# Mutations in a minibinder against Protein-PII uridylyltransferase

The target is Protein-PII uridylyltransferase from Oscillatoriophycideae, possibly a single domain of it.

Target sequence: MSTETYINHPNFGLLYRICLIADNQELFTTLYAQRLYFLVSNHPDGLQFQPITRNEARINVENRLRMLRRNRQMSEYQELMKVHQRNF

Starting minibinder, 90 residues: MKSVKELFNELKETDSDDIVRVANLLMQIRDAMKEDEKQGKKLERFEDHELKPGIYQIILFYKNGDVEEYELYSEEIMENAVVMLKQFLN

A model of the two together, with the target as the first chain:
């Protein structure tokens, strides 16, 4: 699993990390392409990029925000809130 | 596997709000172009044009002299296609 802020998509160039979704799955969005969203997971044969809708991306971020608040991870919560406001 | 032409025709008909379909079609176009490369049909360069507001054109120039023209009707889709083509040629 990537902990990097940026990764390269072979078709769309640099992706920017938004947040963790699951143990081996993170949400990324495009820097140069127009507002595409990917769930990125690490598999034995490499990274897998699953495009998702903007609504699915927003719901995933909101679910993560609720988890961060419930677990009292307020520094990460506030950073993700800024990302949420900027992207959605 | 669908051809580059078939995939661009589907992309042309795709609503720009259907970003998952747009992303999947552009990924499939890249795959089809890589398969064409294995068959000796290698992309040399491309051009992108706005013919008029709401009508966009991508022109693919192949090393064997073939030229393919594709119209698109969304600026957002055209810009994402251009990003994919630049990555393809990199």
């Amino acid at each position: 699993m990537s902990t990097e802020t940026y990764i390269n998509h072979p078709n769309f160039g640099l992706l920017y990390r938004i947040c963790l979704i699951a143990d081996n799955q993170e949400l990324f969005t495009t820097l140069y392409a127009q507002r595409l969203y990917f769930l990125v997971s690490n598999h034995p044969d490499g990274l897998q990029f699953q495009p998702i809708t903007r609504n699915e991306a927003r719901i995933n971020v909101e679910n993560r925000l609720r988890m961060l608040r419930r677990n009292r991870q307020m520094s990460e919560y506030q950073e993700l809130m800024k990302v949420h406001q900027r992207n959605f | 596997m669908k051809s580059v032409k078939e995939l661009f025709n589907e992309l042309k008909e795709t609503d720009s709000d259907d970003i998952v379909r747009v992303a999947n079609l552009l990924m499939q176009i890249r795959d089809a172009m890589k398969e064409d490369e294995k068959q000796g049909k290698k992309l040399e360069r491309f051009e992108d044009h706005e013919l008029k507001p709401g009508i966009y054109q991508i022109i693919l120039f192949y090393k064997n002299g073939d030229v393919e023209e594709y119209e698109l009707y969304s600026e957002e889709i055209m810009e994402n296609a251009v990003v994919m083509l630049k990555q393809f040629l990199n």

The site spans strands and loops of the target, with nonpolar F12, L36 and P51 alongside polar N11 and Q34. The binder meets it with helix 2 (including positions 19 to 30) and helix 3 (including positions 76 to 87). All structures and outcomes here are computed predictions, with nothing measured in a laboratory. Each mutant is compared with the baseline, the best design so far.

## M to D at position 27

Changing M to D at position 27 lowers predicted affinity. In helix 2, methionine rests against target N11 and F12, whereas the aspartate mutant cannot be placed reliably. A short, charged side chain probably makes a poor neighbour for the aromatic ring.

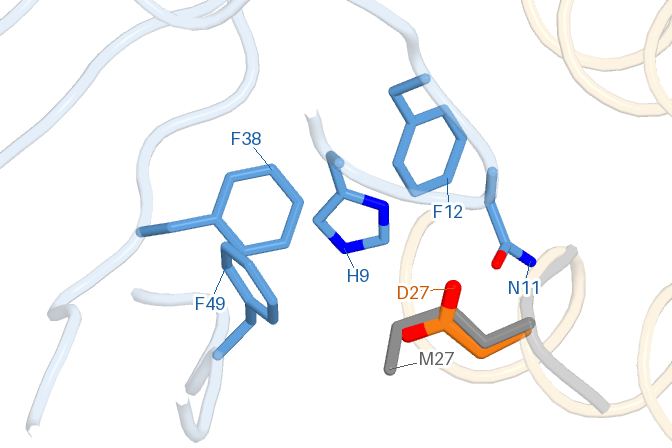
M to D at position 27, overlaid on the earlier pose, with the old side chain gray, the new orange, and target residues including N11 and F12 blue. Each close-up shows one of several predicted models, with close polar atoms joined by dashes; only those that persist from model to model count as bonds in the text.

## A to L at position 23

Predicted affinity is lower with A to L at position 23. This helix 2 alanine touches target L36 and P51, and with leucine the binding arrangement becomes uncertain. There may be room for little more than a methyl group.

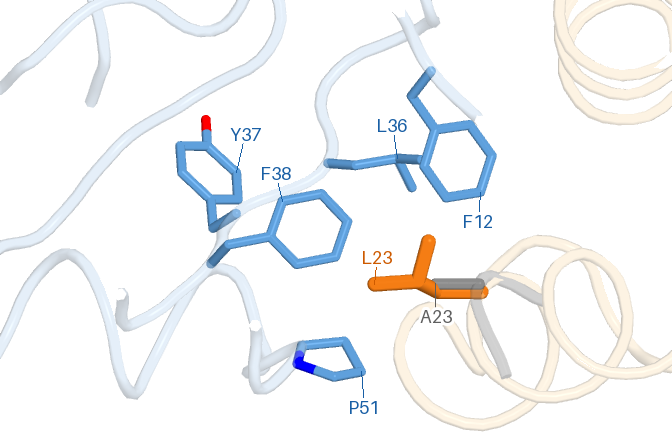
A to L at position 23, overlaid on the earlier pose near target L36 and P51.

## N to L at position 80

Mutating N to L at position 80 gives higher predicted affinity and a new baseline. In helix 3, asparagine contacts target A33 and Q34, hydrogen bonding to the Q34 backbone. Leucine gives up that bond and lies against Y32, Q34 and L36, plausibly burying more nonpolar surface. Meanwhile, binder I19 leaves target Y37, T53 and R54 for L36, and the backbone of binder L26 gains a hydrogen bond to target N11.

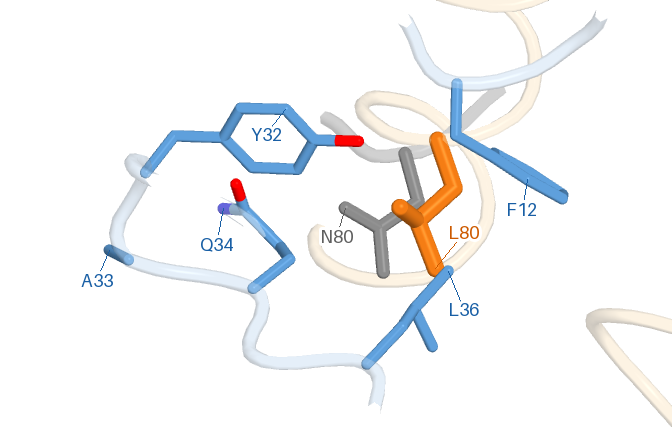
N to L at position 80, with target Y32, Q34 and L36.

## V to L at position 20 and E to R at position 79

Together, V to L at position 20 and E to R at position 79 lower predicted affinity. Binder V20 sits against target P51, I52 and T53, while binder E79 hydrogen bonds to target Q34. The mutant yields no dependable complex. Crowding or a disrupted hydrogen bond could be responsible, but neither mutation is tested alone.

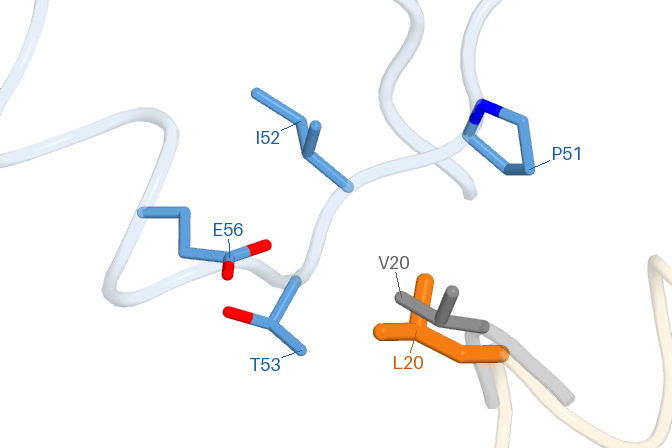
V to L at position 20, with target P51, I52 and T53.

## A to L at position 23 and L to R at position 26

Predicted affinity is far lower when A to L at position 23 accompanies L to R at position 26. Both original residues touch target F12, and the mutant's placement is uncertain. Arginine may compound the suspected crowding at position 23 by bringing charge near the ring, although its own effect is not isolated.

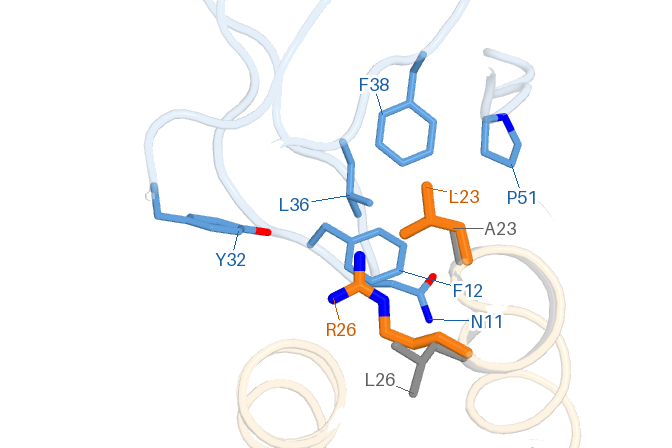
A to L at position 23 and L to R at position 26, overlaid on the earlier pose near target F12, L36 and P51.

## Q to N at position 87

With Q to N at position 87, predicted affinity is essentially unchanged, and the baseline stands. Glutamine, in helix 3, touches target N11 and G13 and hydrogen bonds to the H9 backbone. The shorter amide bonds to the N11 backbone instead, and binder R30 also bonds to N11, apparently an even exchange.

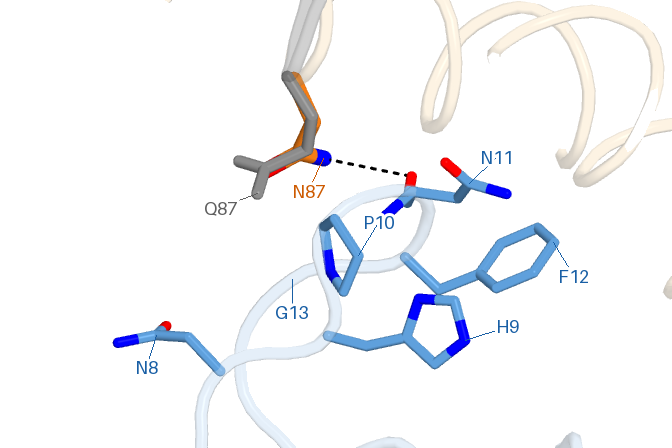
Q to N at position 87, with target H9, N11 and G13.

## L to Q at position 80

Changing L to Q at position 80 leaves predicted affinity about level, so leucine stays. Glutamine loses the packing against target Y32, Q34 and L36 and only grazes F12, while binder E76 and E79 release target Q34. New contacts may compensate: binder N24 meets target P51, and binder Q87 hydrogen bonds to the backbone of target P10.

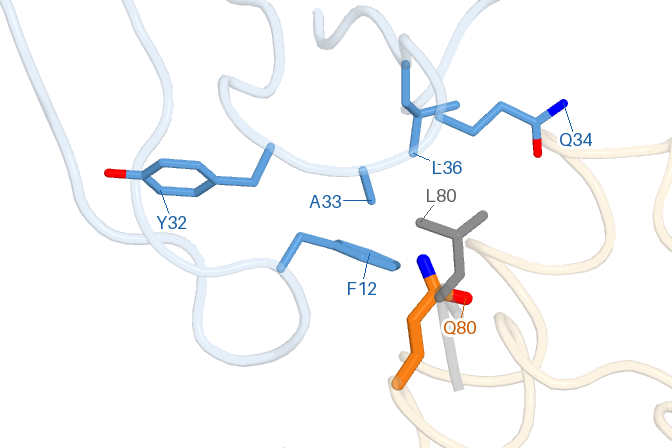
L to Q at position 80, with target F12, Y32, Q34 and L36.

## I to S at position 19

Predicted affinity is higher with I to S at position 19, which joins the baseline. Isoleucine in helix 2 leans on target L36, whereas serine only brushes L36, I52 and T53. The contacts do not explain the gain, though a small polar residue may suit the interface rim.

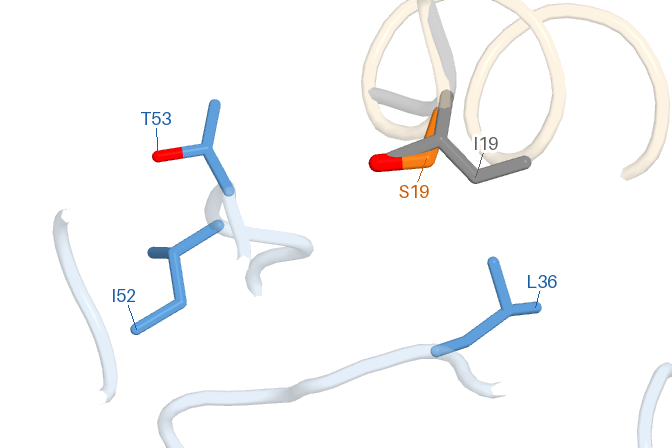
I to S at position 19, with target L36, I52 and T53.

## L to K at position 80

The mutation L to K at position 80 sharply lowers predicted affinity. Leucine fits against target Y32, Q34 and L36, but no reliable arrangement emerges with lysine. Partly burying a charge on this surface is probably costly.

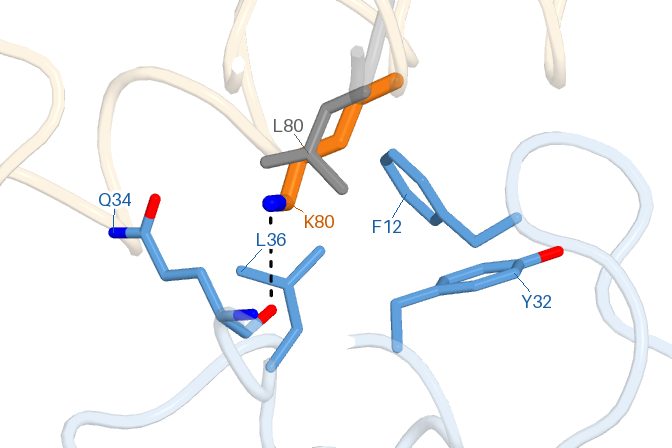
L to K at position 80, with target Y32, Q34 and L36.

## Q to N at position 87, alongside S19

On the baseline carrying S19, Q to N at position 87 hardly alters predicted affinity and is not kept. Asparagine retains contact with target N11 and loses G13, perhaps offset by a new hydrogen bond from binder R30 to N11.

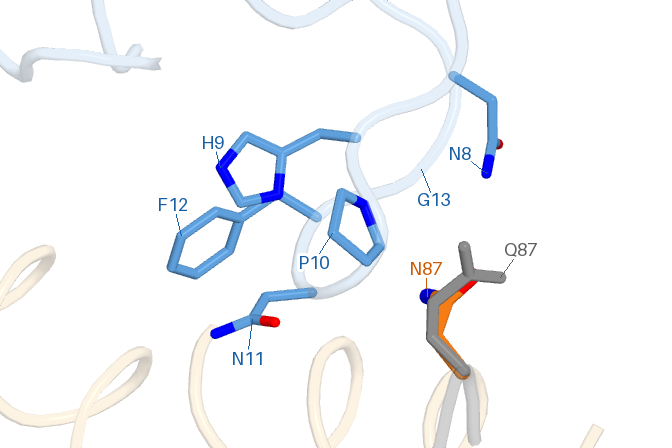
Q to N at position 87, with target N11 and G13.

## L to N at position 80

Reverting L to N at position 80 makes predicted affinity much lower. Contact with target A33 and the bond to the Q34 backbone return, replacing leucine's packing against Y32, Q34 and L36. Binder D17 and E76 gain salt bridges to target R35, and binder A23 reaches target F38, yet these apparently cannot make up the loss.

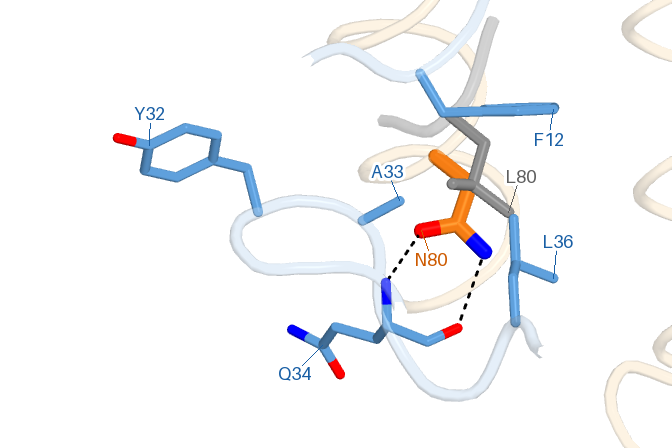
L to N at position 80, with target Y32, A33, Q34 and L36.

## L to A at position 26

Trimming L to A at position 26 lowers predicted affinity. Alanine still touches target F12, but the backbone hydrogen bond to target N11 disappears. Binder A23 loses F12 and binder M84 loses N11, although binder M27 gains target P51. Leucine's bulk may help seat the helices around the ring.

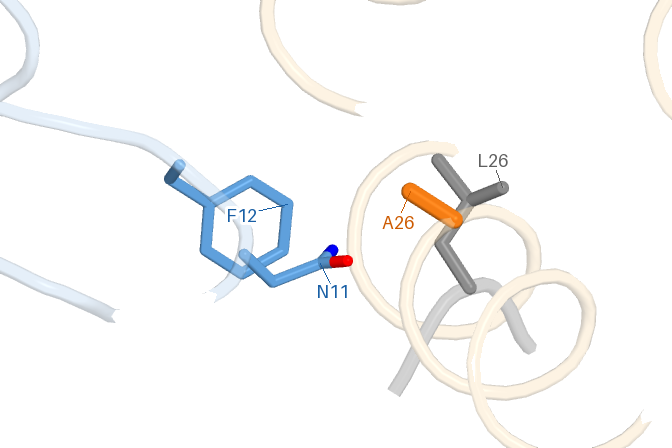
L to A at position 26, with target N11 and F12.

## R to G at position 30 and N to Q at position 90

Combining R to G at position 30 with N to Q at position 90 gives far higher predicted affinity, and both enter the baseline. Arginine in helix 2 lies against target P10 and N11, while glycine scarcely reaches N11. Binder L26 and M27 also lose their N11 contacts. Position 90, in a loop, has no persistent target contact with either residue. Removing a bulky, charged side chain might ease the fit, but lost contacts alone do not explain the gain, and neither mutation can be credited separately.

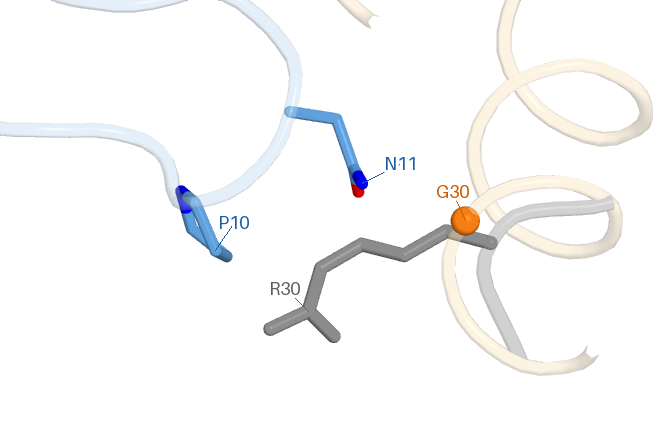
R to G at position 30, with target P10 and N11.

## Q to T at position 87

Predicted affinity holds steady with Q to T at position 87, so glutamine remains. Both residues touch target N11, suggesting that this contact does not need a long side chain.

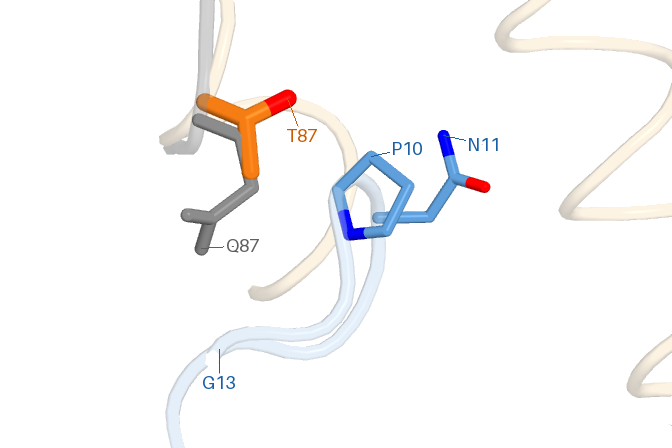
Q to T at position 87, with target P10, N11 and G13.

## Q to I at position 87

Changing Q to I at position 87 gives similar predicted affinity and is not carried forward. Contact shifts from target N11 to F12, but added nonpolar surface here seems to bring no net benefit.

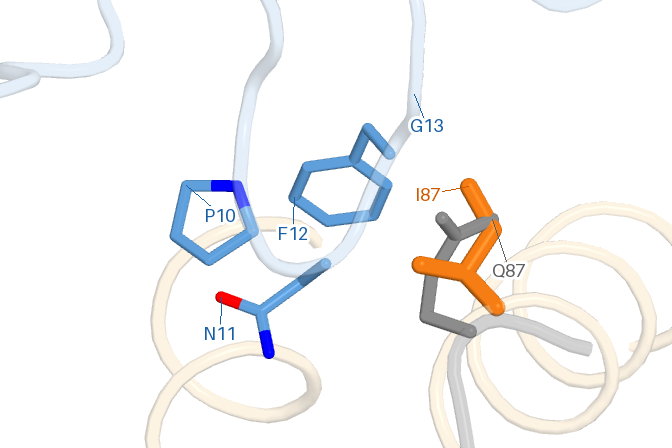
Q to I at position 87, with target N11 and F12.

## E to F at position 76

The mutation E to F at position 76 leaves predicted affinity about the same, and the baseline keeps glutamate. Either residue touches target Q34 from helix 3, so the charge appears dispensable. Binder L80 gains contacts with target F12 and Y32, to no evident advantage.

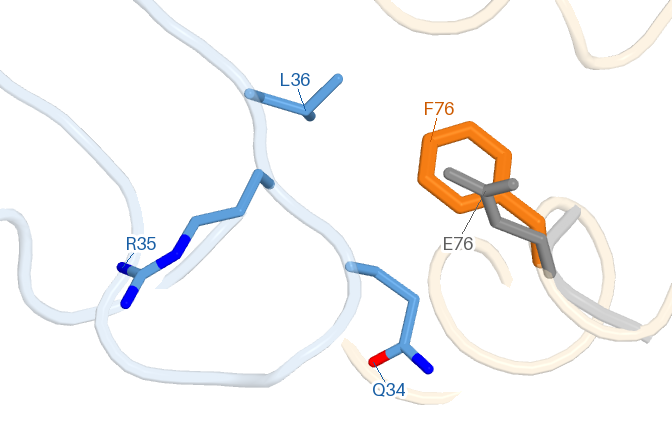
E to F at position 76, with target Q34, R35 and L36.

## What the target wants from a binder

The best design carries I to S at position 19, R to G at position 30, N to L at position 80 and N to Q at position 90. Its predicted affinity is far higher than the starting design's, and its interface is modelled with confidence.

Final sequence: MKSVKELFNELKETDSDDSVRVANLLMQIGDAMKEDEKQGKKLERFEDHELKPGIYQIILFYKNGDVEEYELYSEEIMELAVVMLKQFLQ

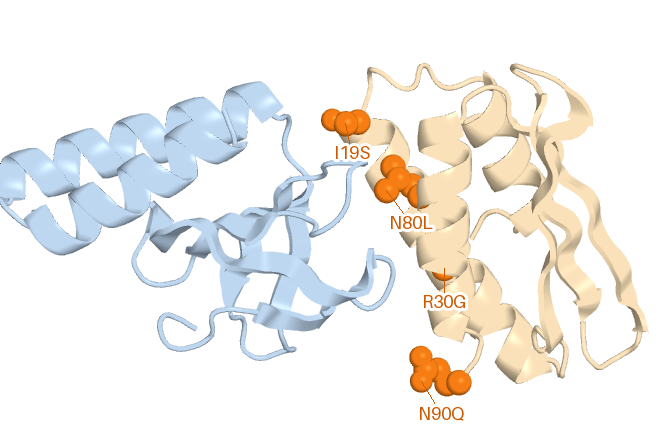
The final complex, with the target pale blue, the binder pale orange, and side chains that differ from the start as orange spheres.

The predictions favor a close, nonpolar fit over target F12, L36 and P51. On binder helix 2, that means small A23 with larger hydrophobic L26 and M27. On helix 3, they favor leucine at position 80, although glutamine does about as well through different contacts. Binder V20 against target P51, I52 and T53, and binder E79 bonded to target Q34, are worth retaining, though they are tested only together.

At the margins, the predictions favor serine over isoleucine at position 19, and G30 paired with Q90, while positions 76 and 87 tolerate the substitutions tried. They argue against leucine's bulk at position 23, alanine at 26, aspartate at 27, and lysine or asparagine at 80.